Shaping a minibinder against an archaeal 6-phospho-3-hexuloisomerase

The target, 6-phospho-3-hexuloisomerase: MATISEHINDILDRVSEATKSADFKKLERVVYVILRSQRIFFVGVGRSGLIARFAAHRLAHMGFRVYVVGETITPAATAHDTLIAISGSGESEYTVNIAEKAHSLGAYIIAITANSESRLVRLANTVIIIPAKRESLKVDEKDFLVRQIIGSYEPFSAESGIFEIAATVILEAITRKLSEILAENSLTKRLPI

The starting binder, 63 residues long: RRRAVDDDDRERIVAFARALIRAARGTGSAEAVRAAYQAVRDLEDYFDIDFDEDDLDFFLNAR

The two are predicted to dock like this:
Amino acid sequence: MATISEHINDILDRVSEATKSADFKKLERVVYVILRSQRIFFVGVGRSGLIARFAAHRLAHMGFRVYVVGETITPAATAHDTLIAISGSGESEYTVNIAEKAHSLGAYIIAITANSESRLVRLANTVIIIPAKRESLKVDEKDFLVRQIIGSYEPFSAESGIFEIAATVILEAITRKLSEILAENSLTKRLPI
Amino acid sequence: RRRAVDDDDRERIVAFARALIRAARGTGSAEAVRAAYQAVRDLEDYFDIDFDEDDLDFFLNAR
Repeated sequence: MATISEHINDILDRVSEATKSADFKKLERVVYVILRSQRIFFVGVGRSGLIARFAAHRLAHMGFRVYVVGETITPAATAHDTLIAISGSGESEYTVNIAEKAHSLGAYIIAITANSESRLVRLANTVIIIPAKRESLKVDEKDFLVRQIIGSYEPFSAESGIFEIAATVILEAITRKLSEILAENSLTKRLPI
Repeated sequence: RRRAVDDDDRERIVAFARALIRAARGTGSAEAVRAAYQAVRDLEDYFDIDFDEDDLDFFLNAR
């Protein structure tokens, strides 16, 4: 049984490895695309939906025009807009259908996913792969029930949320870069409270 | 709308895009900076330029 400290360290190590594996040149392109877009749309479901709302909130406070698809008021996307779609599998039907419609309207599609072979990736103009360290279960010729008893371990990896945490770190890094570019943290910009 | 460019013209357009961004940053206005990047997109579209990694480094990391 792992201690809480051991769990924290394991999560941090896995997130660090996932984020180091990200293509930083594509992250710079994401920053550029956000800056040049009229509006930014986010989409995701479940935990990815929570990450989408978190990132949207951050961008909105920087003065970007931001929408989360499925919220009360979401305008139609145009060719001047960007959709950021977040899906670990890249196969979420809601997320993929929204990305497909945004693509047909001419919006720029950014995909954040763990699955390079997904429907979402095939739609996207820029793809950020966050490799989830999910081992493929190699179904041993041994009894499948024995593997379940020993904690072979698909549910464990799925429950860790490493993709979602790593995506949050990456989106926060993008937010910080945007803030630097927009002078939101400039020493010359001081606001009395 | 679209216009083909040679390498010398491309370099001039990239230099102009960087100058737009730098001037906007000098204002201290986030709205002016966003407008500059949207204008750079208009250059990208009009000249059919595919900005590469070095171009984006200039646009994002220039002081």

The site is mostly helical. One stretch of the target presents Lys25, Glu28, Arg29, Tyr32, Leu35 and Arg36, and another supplies Lys177, Ile181 and Leu182, so greasy surface lies among charged side chains. The binder meets it with its second and third helices and the loop between them. All structures and changes in binding here are computed, and none has been checked by experiment. Each mutant is made from the current lead, initially the starting binder, and compared with it.

1. What do the replacements Q38L and E53D do? The mutant outperforms the start in silico and becomes the current lead. On the binder's second helix, Leu38 gives up glutamine's hydrogen bond to the backbone of target Ser37 but lies against target Arg36, Ser37 and Gln38. On the third, Asp53 stays against target Lys25 and adds a salt bridge to target Arg29. Either the broader packing or the charge pair could be responsible.

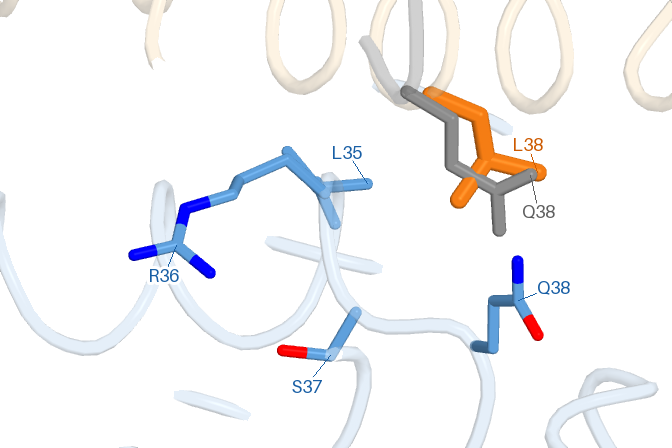
Q38L beside target Leu35, Arg36, Ser37 and Gln38, with the old side chain gray, the new one orange and target residues blue. Throughout, dashed lines are the polar contacts of just the one model drawn; the description keeps to bonds found in a majority of the models.

2. How do A30L, R34Y and D45E, all in the second helix, fare? They are predicted to diminish binding sharply and are dropped. Binder position 30 still touches target Leu182, position 34 still touches target Phe64 and Leu182, and position 45 stays clear. These contacts do not explain the loss, though leucine may be too bulky for alanine's place.

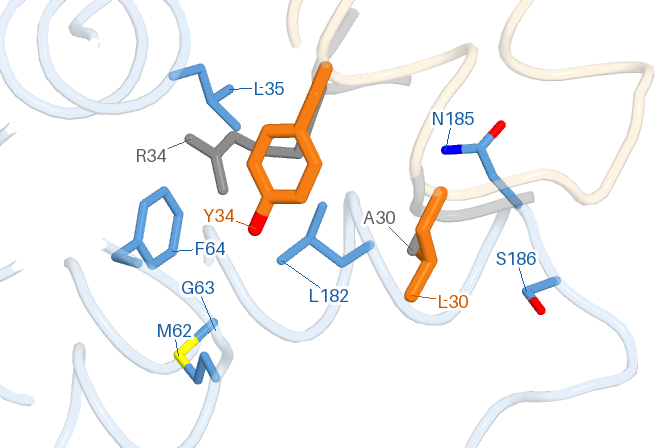
R34Y and A30L near target Leu35, Phe64 and Leu182.

3. What about V40T, F51W and D57N? Predicted binding is essentially unchanged, and the current lead stays. Binder Thr40 and the loop's Trp51 each add a hydrogen bond to target Tyr32, while Asn57 removes a negative charge near target Glu28. Attractive as these changes look, together they bring no net gain.

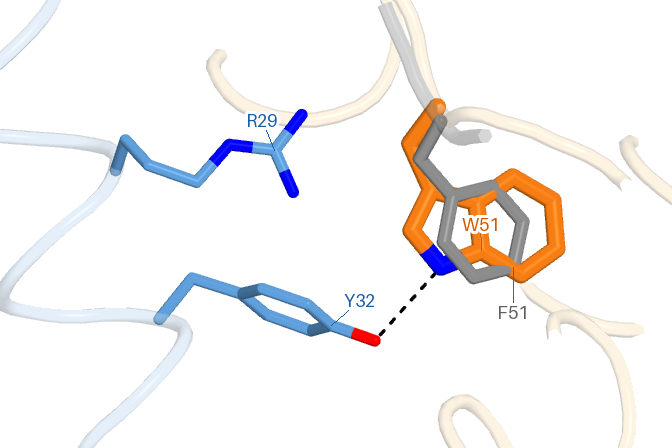
F51W with target Arg29 and Tyr32.

4. What happens when R41G removes a side chain altogether? This is predicted to boost binding, and the mutant becomes the current lead. Binder Arg41 reaches the backbone of target Ala79 and His80, but holds its positive charge close to target Arg36. Glycine gives up that reach and bonds to Arg36 through its own backbone, while binder Asp45 gains a salt bridge to the same arginine. Relief of repulsion and crowding probably outweighs the lost contacts, which include binder Asp53's salt bridge.

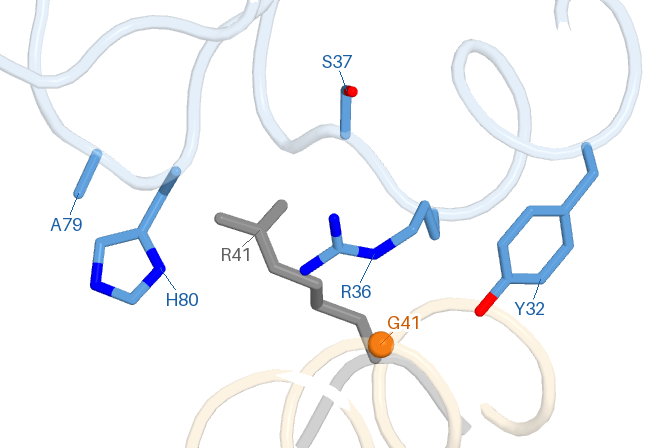
R41G near target Arg36, Ala79 and His80.

5. Where do V33I, Y37F and D50R take us? To a mutant that outperforms the current lead in silico and replaces it. Binder Ile33 offers target Leu182 a slightly larger greasy group, and Phe37 keeps tyrosine's contacts with target Tyr32, Leu35 and Ile181 without the hydroxyl. In the loop, Arg50 now rests against target Arg29 despite their like charges. A better nonpolar fit is plausible, but no replacement is tested alone.

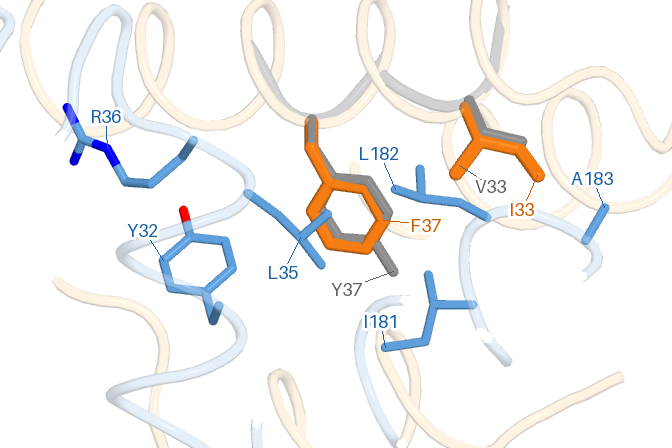
Y37F and V33I with target Tyr32, Leu35, Ile181 and Leu182.

6. Does D45N make a difference? Hardly any in silico, so the current lead keeps its aspartate. Binder Asn45 loses the salt bridge to target Arg36 and only grazes it. That bridge appears dispensable, perhaps because binder Glu44 already pairs with this arginine.

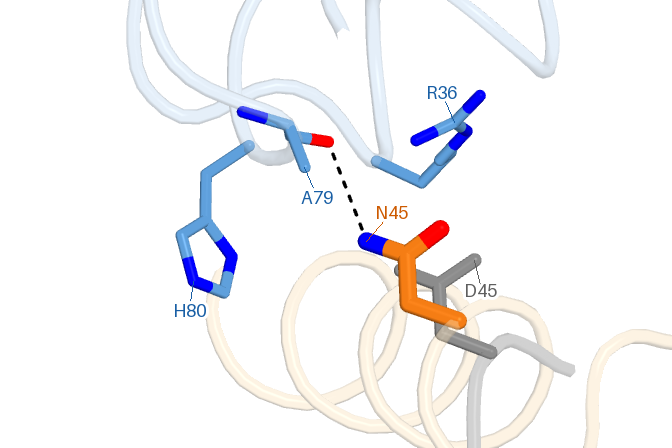
D45N near target Arg36, Ala79 and His80.

7. What comes of A23E, D52S and L56V? The mutant draws level in silico and is not kept. Binder position 23, in the first helix, stays away from the target, and position 52 only brushes target Arg29 either way. Val56 still reaches target Arg29 and Tyr32, suggesting that a shorter hydrophobic side chain suffices there.

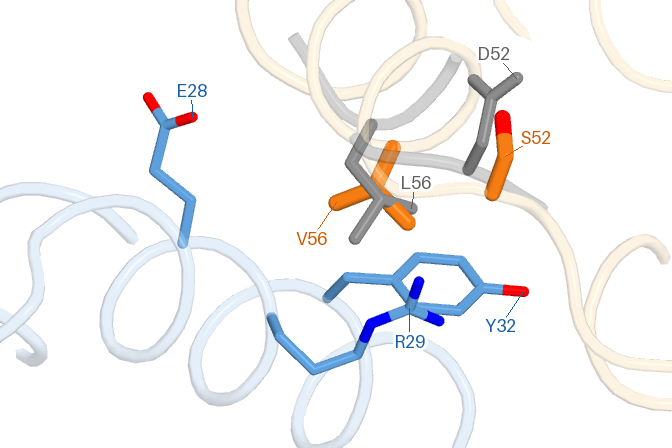
L56V and D52S beside target Glu28, Arg29 and Tyr32.

8. And G26A with V40A? Predicted binding holds steady, and the current lead remains. Binder position 26 has no lasting target contact before or after. Ala40 nearly lets go of target Tyr32, so valine's contact seems to contribute little.

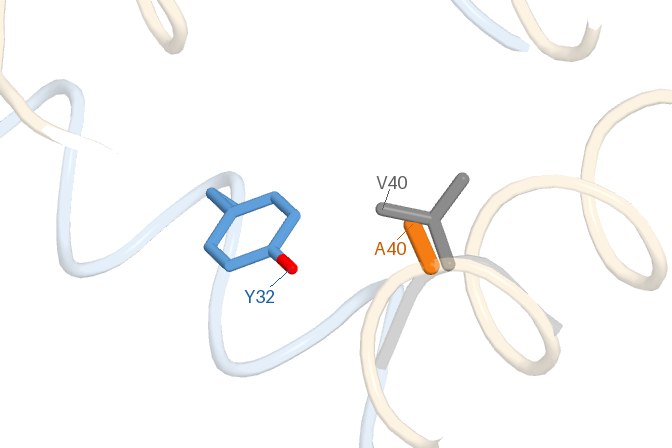
V40A beside target Tyr32.

9. How does the combination of R25F, D55Q and L56V perform? It matches the current lead in silico and is set aside. Binder Phe25 gains a contact with target Ile181 that arginine lacks, position 55 remains out of contact, and Val56 keeps leucine's partners. Extra hydrophobic contact does not automatically pay.

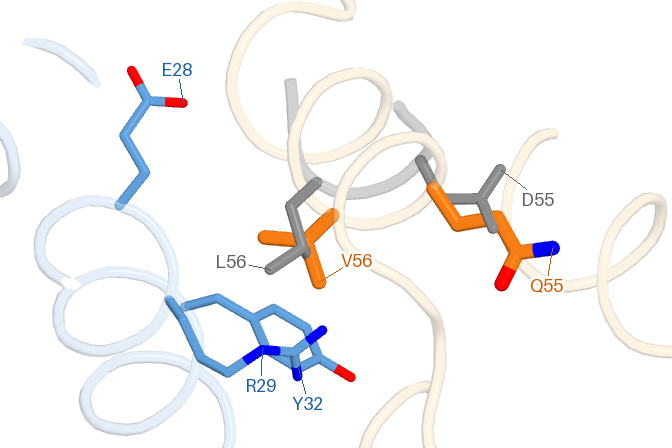
L56V and D55Q with target Glu28, Arg29 and Tyr32.

10. What if D45N comes with F59L? The pair underperforms in silico and is discarded. Binder Asn45 again loses its salt bridge, and Leu59, on the third helix, scarcely reaches target Tyr32, against which phenylalanine packs. Since D45N alone is neutral, losing this aromatic contact is the likely cost.

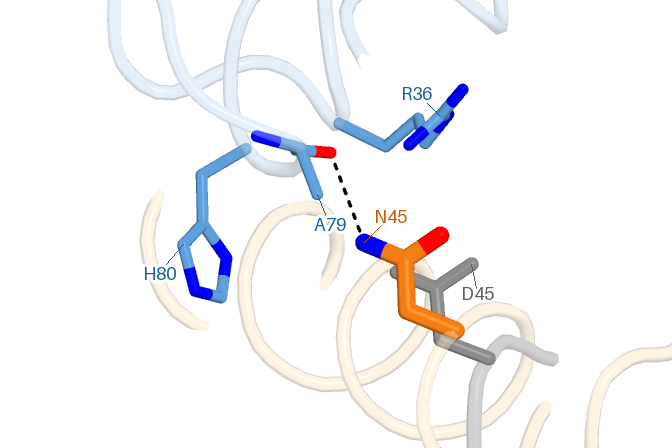
D45N with target Arg36, Ala79 and His80.

11. What happens when V40A, D45N and D52S are combined? The prediction shows no real shift, leaving the current lead in place. Binder Ala40 withdraws from target Tyr32, Ser52 skims target Arg29, and Asn45 trades its salt bridge for a hydrogen bond to the backbone of target Ala79. All three positions again look forgiving.

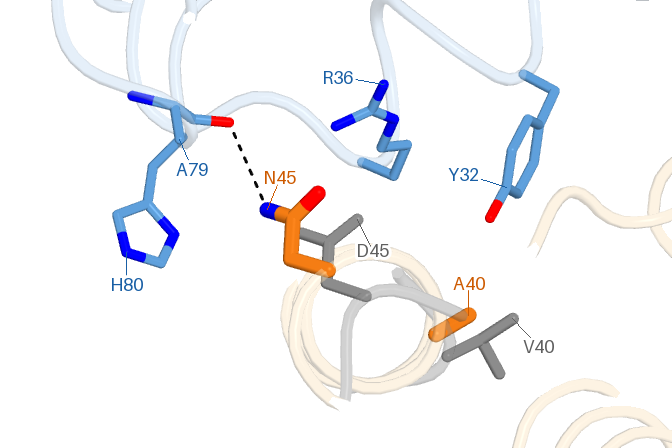
D45N and V40A near target Tyr32, Arg36 and Ala79.

12. What is the effect of I33V, F37M and D52P? They are predicted to diminish binding and go no further. Binder Val33 still meets target Leu182, and Pro52 stays peripheral. Met37, however, retains only target Leu35, losing Tyr32 and Ile181. A flexible chain probably fills this spot less well than a broad ring, though the other replacements may share the blame.

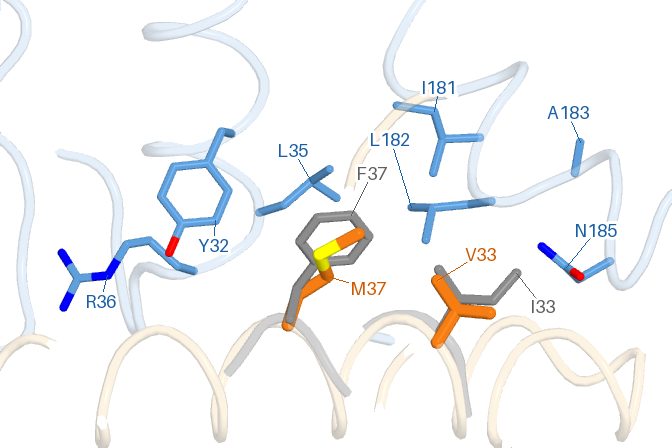
F37M and I33V with target Tyr32, Leu35, Ile181 and Leu182.

13. How about A30L, F37I and D53S? This mutant underperforms badly in silico and is rejected. No reliable bound arrangement emerges, so its contacts cannot be read. It removes the binder's ring at 37 and the acid near target Lys25, and shares A30L with mutant 2, which casts suspicion on bulk at 30 without proving the case.

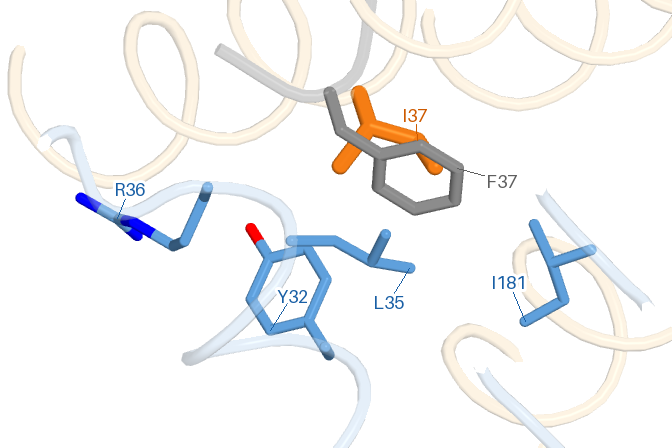
F37I with target Tyr32, Leu35, Arg36 and Ile181.

14. What does I33Y do by itself? It is predicted to diminish binding, so isoleucine stays. Binder Tyr33 touches target Ile181 instead of Leu182. Farther off, binder Phe51 loses target Tyr32, and binder Leu60 loses its backbone hydrogen bond to target Lys177. The large ring seems a poor fit where a compact branched side chain sits against Leu182.

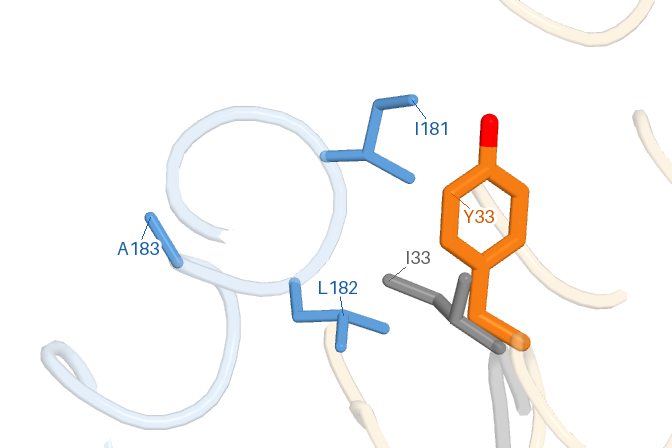
I33Y beside target Ile181, Leu182 and Ala183.

15. What follows from D53Y, L56F and L60Y on the third helix? Predicted binding is greatly diminished, and the current lead stands. Each ring touches more of the target: Tyr53 adds target Phe24 and Glu28, Phe56 adds Glu28, and Tyr60 bonds to the backbone of target Glu28 and Tyr32. Yet binder Asn61 loses its hydrogen bonds to target Glu28 and Lys177. The added bulk may push the helix out of position.

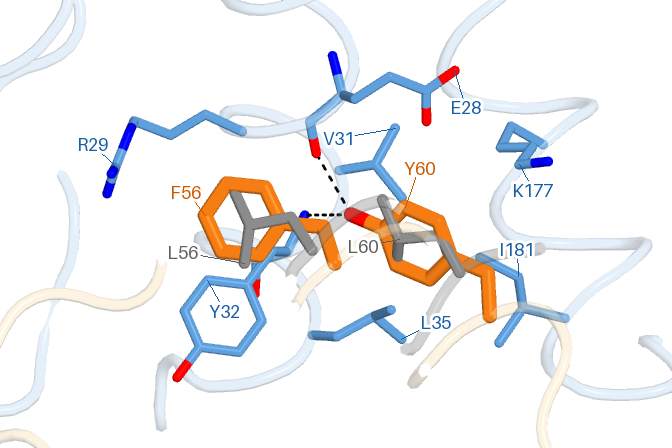
L60Y and L56F among target Glu28, Arg29, Val31, Tyr32, Lys177 and Ile181.

16. How do I33V and G41R, both starting residues, fare here? The mutant underperforms in silico and is not adopted. Binder Val33 keeps target Leu182. Arg41 regains target Ala79 and His80, but again puts positive charge beside target Arg36, and binder Asp45's salt bridge disappears. Mutant 4 points to the arginine as a cause, although valine may contribute.

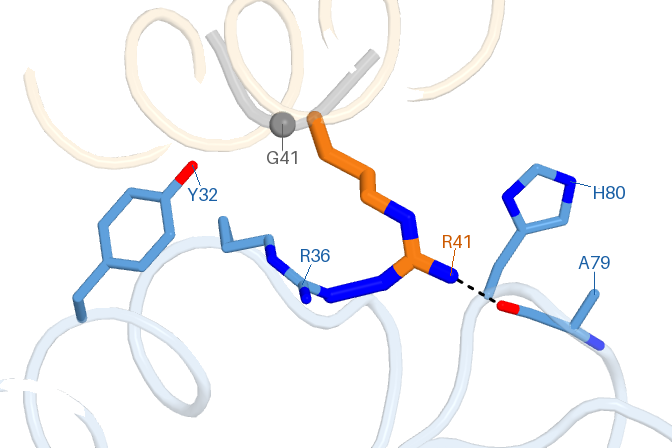
G41R near target Tyr32, Arg36, Ala79 and His80.

17. What do R34M, G41S and L60P bring? A steep predicted fall in binding, so they are left behind. The modelled complex is too uncertain to inspect. In the current lead, binder Arg34 bonds to the backbone of target Leu35 and Ser37, which methionine's side chain cannot do, and binder Leu60 nestles among target Glu28, Val31, Tyr32 and Ile181. Proline may also disrupt the third helix, but the causes cannot be separated.

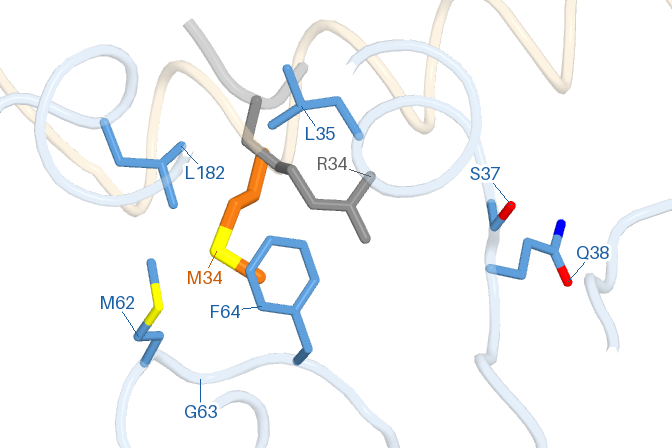
R34M with target Leu35, Ser37, Gln38 and Phe64.

The best design overall is mutant 5, carrying V33I, Y37F, Q38L, R41G, D50R and E53D. It far outperforms the start in silico, with a confidently predicted interface.

Its sequence: RRRAVDDDDRERIVAFARALIRAARGTGSAEAIRAAFLAVGDLEDYFDIRFDDDDLDFFLNAR

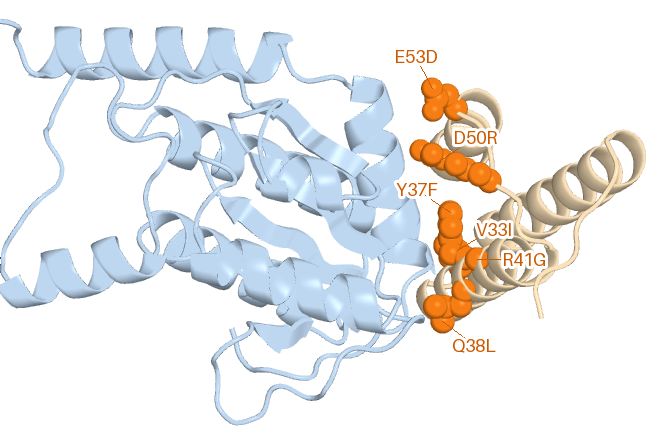
The whole final complex, with the target pale blue, the binder pale orange and side chains that differ from the start as orange spheres.

What, then, does this target want? The predictions favor a hydrophobic core around target Tyr32, Leu35 and Ile181, with rings at binder positions 37 and 59 and leucine at 60. Against target Leu182, they favor compact residues, Ala30 and Ile33. Beside target Arg36, the best design has Leu38, glycine at 41 and an acid at 44. It also keeps binder Arg34 and Asn61 as hydrogen-bonding partners, though neither is varied alone. Binder positions 40, 45 and 52 appear tolerant of modest changes, and valine serves at 56.

The predictions argue against arginine at binder position 41, tyrosine at 33 and leucine at 59. Less certainly, since these come only in combinations, they disfavor bulk at 30, losing the ring at 37, and proline or a cluster of new aromatic rings in the third helix.